A nanobody against a CAP-Gly domain-containing protein

How do you cover a surface where charges sit among aromatic rings, and strands give way to loops? Burying a ring usually pays, while burying a charge costs unless it finds a partner. That is the problem posed by our target, a CAP-Gly domain-containing protein from Micromonosporaceae.

Here is the target: MDRDDADRYPYRDRDLERVRPSELRVGDLVAHAGPAGSRMYCGDPVTFVAWAGFDPTWNCDTYRVEYRARWGEGYFVNPDRMHVYRVKTASEA

And here is the starting nanobody: QVQLQESGGGLVQAGGSLRLSCTASGRTFSIYNMGWFRQAPGKEREFVATVEWLGGSTDYADSVKGRFTISRDNAKNTVYLQMNSLKPEDTAVYYCAAFVYGYRGGSQSIYYWGQGTQVTVSS

All structures and outcomes here are computed predictions, plausible but untested by experiment. Numbering is sequential along each chain, without an antibody scheme. Each mutant is made from, and compared with, the best design so far, which we call the template.

We begin with p.Ser30Thr/p.Leu54Phe, which is predicted to leave the binder about as potent as the template. In CDR1, position 30 gives up a marginal contact with target Gly37. In CDR2, phenylalanine matches leucine's packing against target Asp13, Leu16 and Tyr85, so either hydrophobic side chain seems to serve. The template stays.

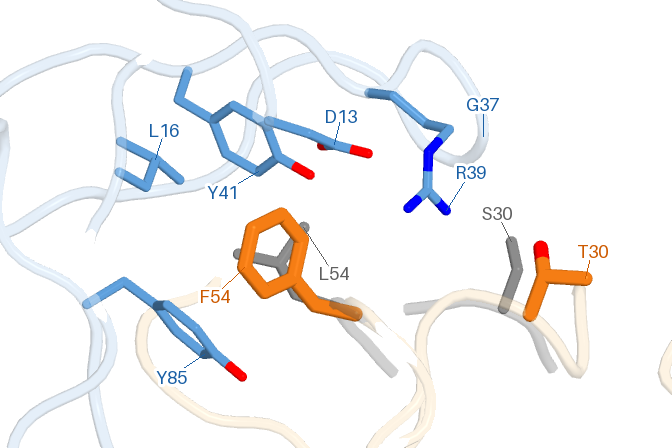
Replacements p.Ser30Thr/p.Leu54Phe, old side chains gray and new ones orange, with target Asp13, Leu16, Gly37 and Tyr85 in blue. Dashes in these pictures mark polar contacts in a single prediction; only those that persist from model to model count as bonds in the text.

Under p.Ser107Met/p.Tyr111Thr, both in CDR3, predicted binding is essentially unaffected. Position 107 still only grazes target Tyr75, and position 111 loses its packing against target Met82, apparently a dispensable contact. Neither replacement is kept.

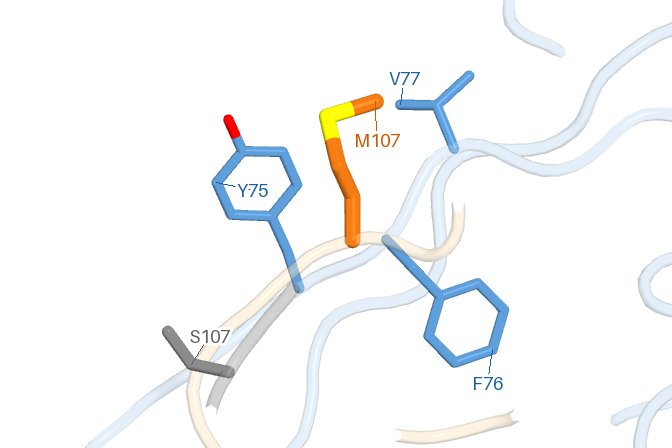
Replacement p.Ser107Met, with target Tyr75, Phe76 and Val77.

Introducing p.Arg104Thr/p.Gly105Met is expected to leave binding roughly unchanged. In CDR3, threonine now skims target Tyr67, and methionine rests against target Trp71, which glycine hardly reaches. The added packing brings no net benefit, and the template stands.

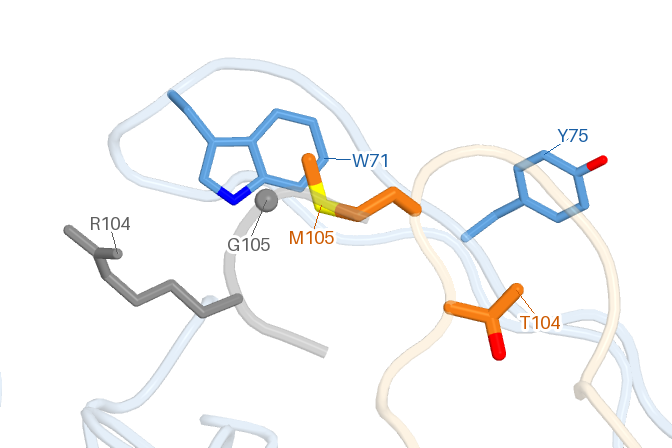
Replacements p.Arg104Thr/p.Gly105Met, with target Trp71 and Tyr75.

Next, p.Ser57Asp/p.Arg104Tyr is predicted to render the binder more potent. Serine 57 in CDR2 already lies against target Arg18, and aspartate adds a salt bridge. Neither residue at 104 makes a lasting contact. The charge pair is the likelier cause, though it is not tested alone. This mutant becomes the template.

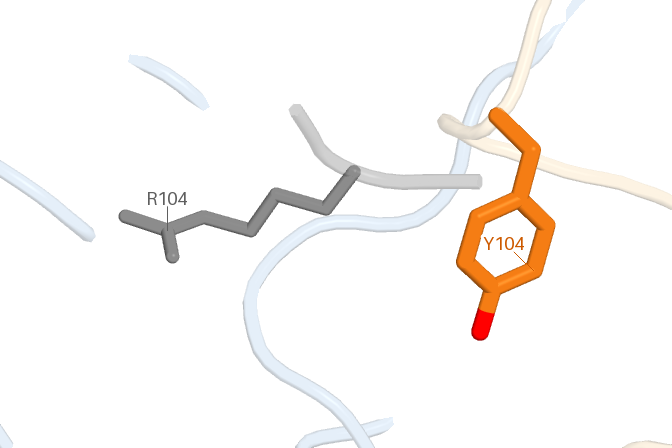
Replacement p.Arg104Tyr, with no target residue close enough to draw.

Under p.Asp59Glu/p.Tyr103Ala, modelled binding is worse. The longer acid in CDR2 keeps the salt bridge to target Arg81 and also reaches Arg18, Arg20 and His83. But alanine removes the CDR3 ring that lies against target His32 and Ala33, a loss that may outweigh the new charge pairs. We keep the template.

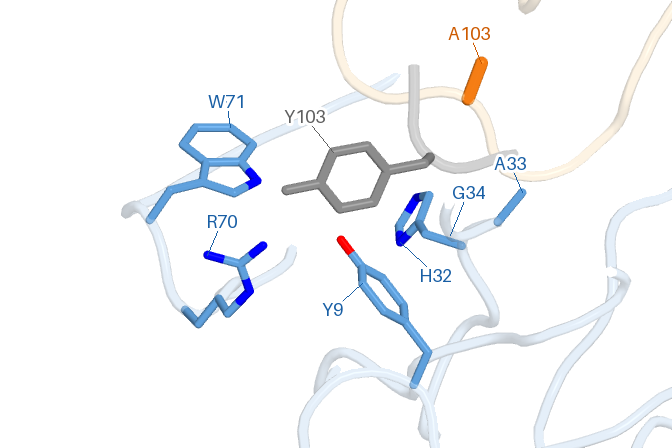
Replacement p.Tyr103Ala, with target His32, Ala33 and Gly34.

Introducing p.Glu52Ser/p.Tyr101Arg/p.Tyr103Pro is expected to lower binding sharply. The mutant cannot be placed reliably on the target, so we know only what it replaces. Binder Glu52 pairs with target Arg18 and hydrogen-bonds to His83 and Tyr85, while the two tyrosines engage target Ala31, His32, Ala33 and Val84. Any of these losses could matter, and nothing is carried forward.

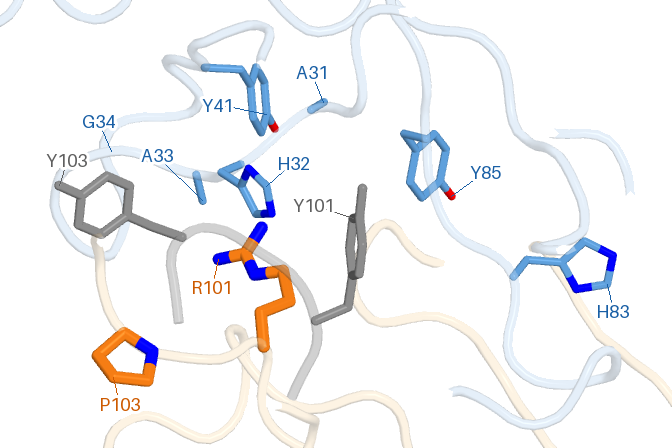
Replacements p.Tyr101Arg/p.Tyr103Pro, with target Ala31, His32 and Ala33.

With p.Tyr101Phe/p.Ser109Asn/p.Ile110Leu, all in CDR3, the binder is predicted to be more potent. Without its hydroxyl, ring 101 leaves target Ala31 and Val84 for Asn78 and Met82. Position 109 loses its hydrogen bond to target Asn78, and 110 stays out of contact. Binder Asn33, Thr50 and Glu52 also close around target Met82, so better burial of that methionine may help. All three replacements enter the template.

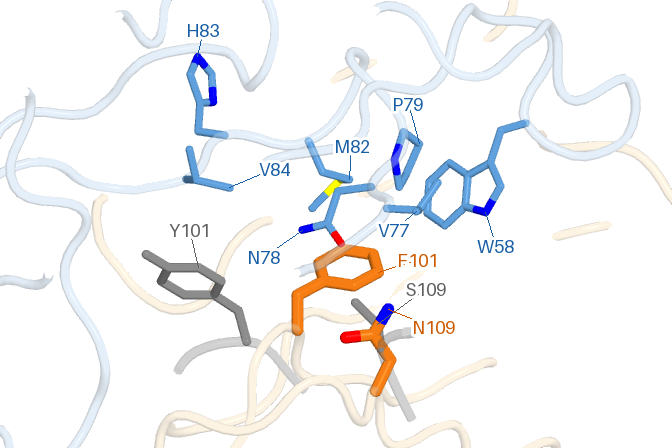
Replacements p.Tyr101Phe/p.Ser109Asn, with target Asn78, Met82 and Val84.

Under p.Ile31Leu/p.Leu54Gly/p.Asp57Glu, computed binding is worse. Leucine in CDR1 gains target Ala36, but glycine abandons target Asp13 and Tyr85, and glutamate loses the salt bridge to target Arg18. CDR2 may need both bulk at 54 and an acid of suitable length at 57. The template stays.

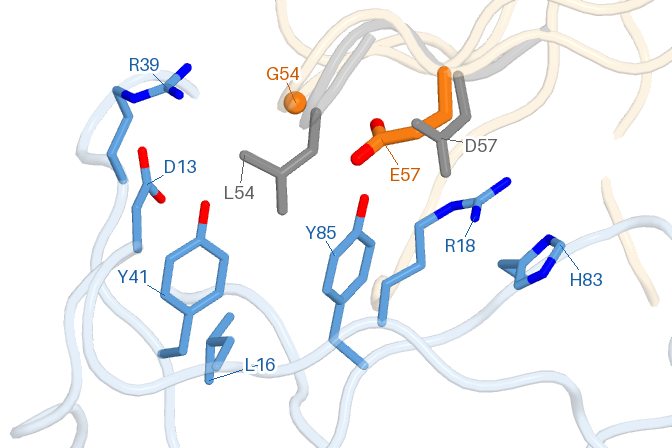
Replacements p.Leu54Gly/p.Asp57Glu, with target Asp13, Arg18 and Tyr85.

Introducing p.Asn33Ser/p.Tyr111Val is predicted to raise binding greatly. The local contacts do not explain this: serine in CDR1 eases away from target Met82, and valine in CDR3 lets go of target Trp58. Perhaps the smaller side chains let the nanobody settle differently. It does shift, with binder Ser30 now hydrogen-bonding to target Arg39 and binder Leu54 meeting target Leu16. This is our new template.

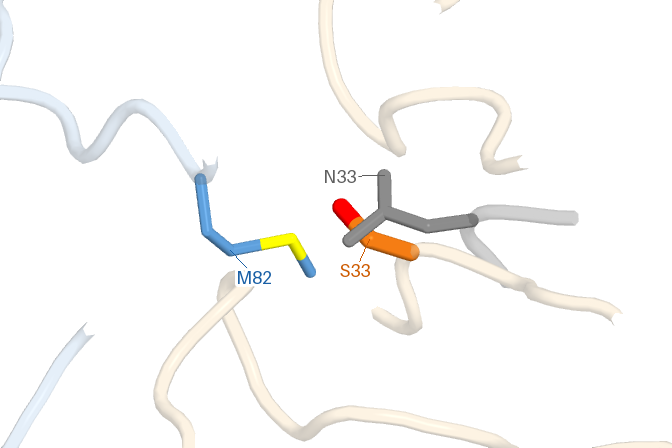
Replacement p.Asn33Ser, with target Met82.

Now p.Leu54Tyr/p.Phe101Ser/p.Gly105Tyr is expected to render the binder far less potent. Position 54 loses its hold on target Asp13, Leu16 and Tyr85, and serine vacates the ring's current place against target His32, Ala33 and Tyr41. As the binder shifts, its Tyr105 finds target His32, Asp44, Tyr67 and Ala69, apparently too little compensation. We discard this mutant.

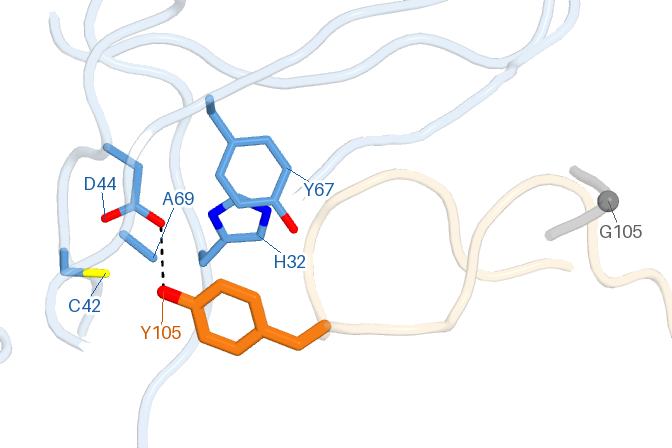
Replacement p.Gly105Tyr, with target His32, Asp44, Tyr67 and Ala69.

Under p.Phe99Leu/p.Tyr104His, both in CDR3, predicted binding is far worse. Leucine retains contact with target Trp58 and Met82. Binder Tyr104, idle when first introduced, lies in this template against target Trp58, Asn78 and Pro79, its backbone hydrogen-bonded to Val77 and Asn78. Histidine goes instead to target His32 and Trp71, and the binder moves, suggesting a lost anchor. The template stands.

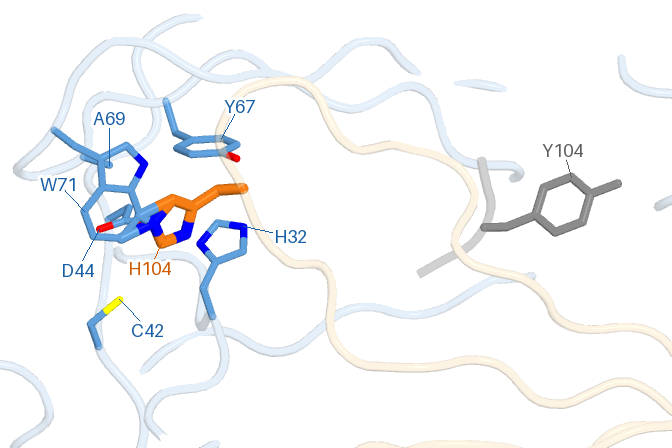
Replacement p.Tyr104His, with target His32 and Trp71.

Introducing p.Glu52Asp/p.Asn109Pro is predicted to lower binding steeply. The shorter acid still bonds to target Arg18 and Tyr85, and proline adds only glancing contacts. Yet the binder shifts, and its Gly102 and Tyr103 lose hydrogen bonds to target Asn78 and Ala31. Shorter reach or a stiffened CDR3 could be responsible. Neither replacement survives.

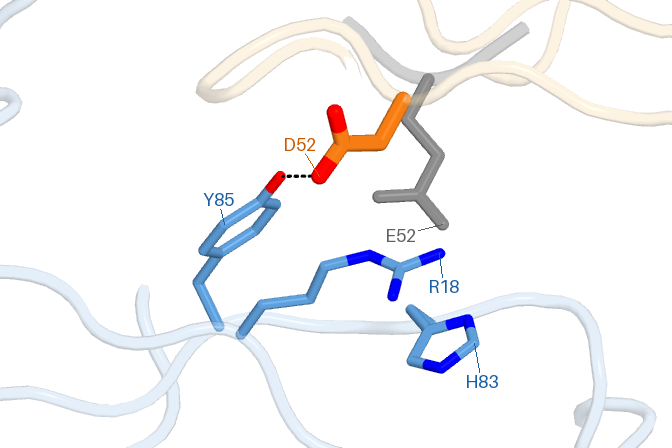
Replacement p.Glu52Asp, with target Arg18, His83 and Tyr85.

With p.Glu52Asp/p.Asp57Ser, the binder is expected to be far less potent. Both positions lose their salt bridges to target Arg18, although aspartate still hydrogen-bonds to target Tyr85 and serine finds target His83. Those bonds seem a poor substitute for pairing the arginine's charge. We keep the template.

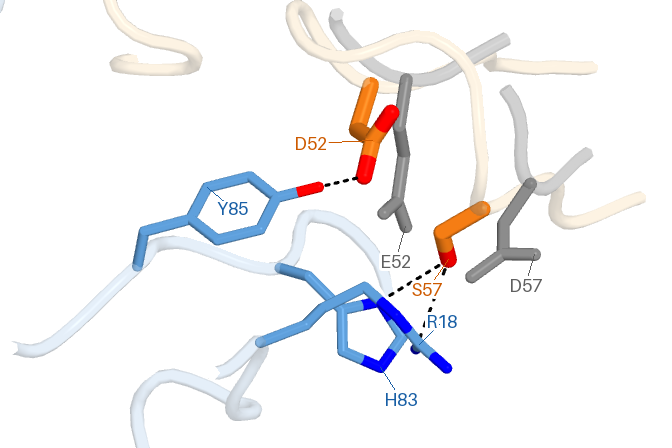
Replacements p.Glu52Asp/p.Asp57Ser, with target Arg18, His83 and Tyr85.

Under p.Gly102Val/p.Ser107Gln, modelled binding is much worse. Valine exchanges glycine's backbone hydrogen bond to target Asn78 for packing against His32 and Ala33. Glutamine loses serine's hydrogen bonds to the backbone of target Tyr75. The binder shifts, perhaps because CDR3 needs small residues to lie along that strand. The template stays.

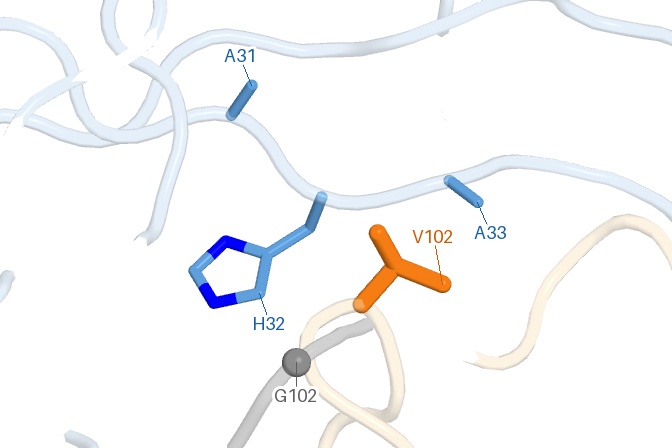
Replacement p.Gly102Val, with target Ala31, His32 and Ala33.

Introducing p.Thr28Tyr/p.Gly106Arg is expected to lower binding greatly. Locally we see gains: tyrosine in CDR1 extends from target Ala36 to Gly37, and the backbone at 106 bonds to target Tyr67. But the binder moves, and its Ser30 and Glu52 lose hydrogen bonds to target Arg39 and Tyr85, which may cost more. Neither replacement is kept.

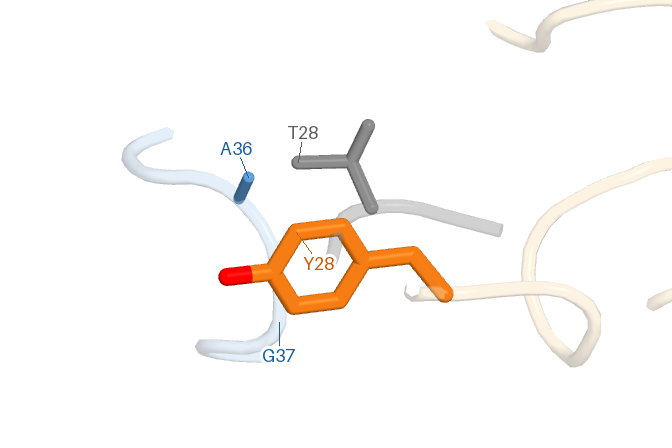
Replacement p.Thr28Tyr, with target Ala36 and Gly37.

The pair p.Ile31Leu/p.Gly102Lys is predicted to render the binder far less potent. Position 31 remains peripheral. Lysine, like valine before it, loses the backbone bond to target Asn78, and as the binder shifts, its Glu52 loses the bonds to target Arg18 and Tyr85. Again, a side chain at 102 seems disruptive. The template stands.

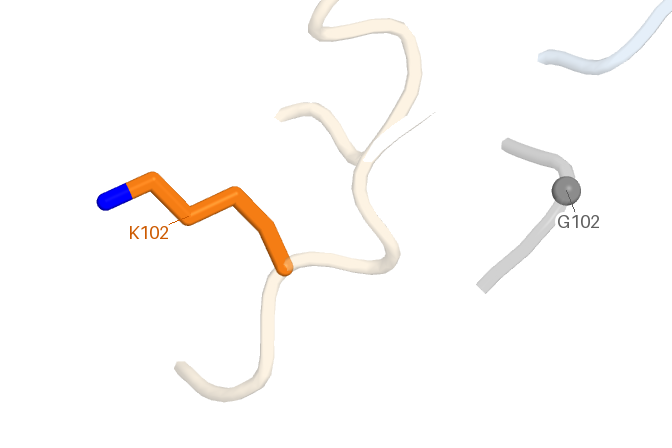
Replacement p.Gly102Lys, with no target residue close enough to draw.

Under p.Ser33Asp/p.Trp53Phe, computed binding is worse. Aspartate meets target Met82 and hydrogen-bonds to target Tyr85, while binder Glu52 loses its own bond to that tyrosine. The smaller ring in CDR2 keeps target Tyr85 but no longer spans Leu16 and Tyr41. Competing acids or reduced packing may explain the decline, and we retain the template.

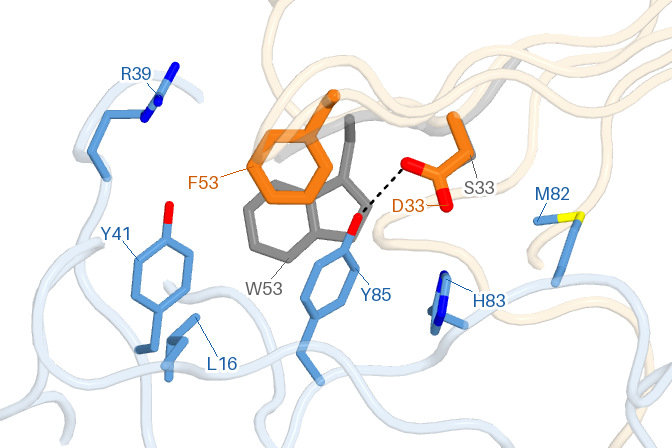
Replacements p.Ser33Asp/p.Trp53Phe, with target Leu16, Tyr41, Met82 and Tyr85.

The best design therefore carries p.Asn33Ser/p.Ser57Asp/p.Tyr101Phe/p.Arg104Tyr/p.Ser109Asn/p.Ile110Leu/p.Tyr111Val. Its interface is modelled with confidence, and it is predicted to bind far better than the starting nanobody.

Here is its sequence: QVQLQESGGGLVQAGGSLRLSCTASGRTFSIYSMGWFRQAPGKEREFVATVEWLGGDTDYADSVKGRFTISRDNAKNTVYLQMNSLKPEDTAVYYCAAFVFGYYGGSQNLVYWGQGTQVTVSS

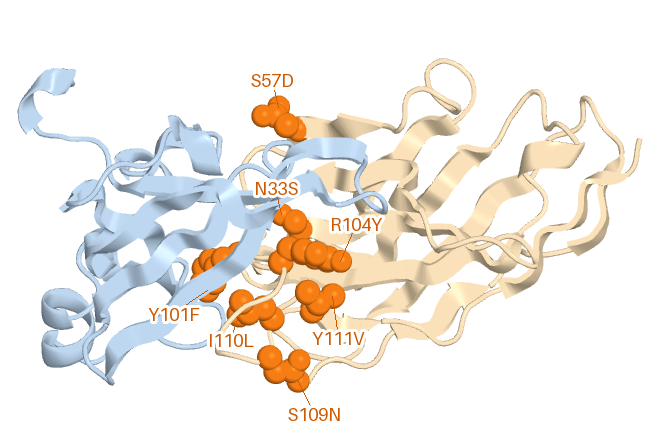
The final complex, target pale blue and binder pale orange, with side chains that differ from the start as orange spheres.

So what does this target want? Every mutant combines replacements, so lessons about single positions are inferences. In CDR2, the predictions favor glutamate at 52 and aspartate at 57 around target Arg18, with tryptophan at 53 and a hydrophobic residue such as leucine at 54 over target Leu16 and Tyr85. Binder Asp59 pairs with target Arg81, and framework Phe37 and Phe47, never varied, cover target Trp58.

In CDR3, they favor aromatic rings at 99, 101, 103 and 104, spanning the surface from target His32 to Trp58, with glycine at 102 and serine at 107 bonding along the target strand from Tyr75 to Asn78. Smaller residues at binder 33 and 111 are favored together. The predictions argue against changing the length of the acids at 52 and 57, trimming the rings at 101 and 103, or filling in the CDR3 glycines of the final design. A new local contact seems worth little if it pulls the rest of the binder out of place.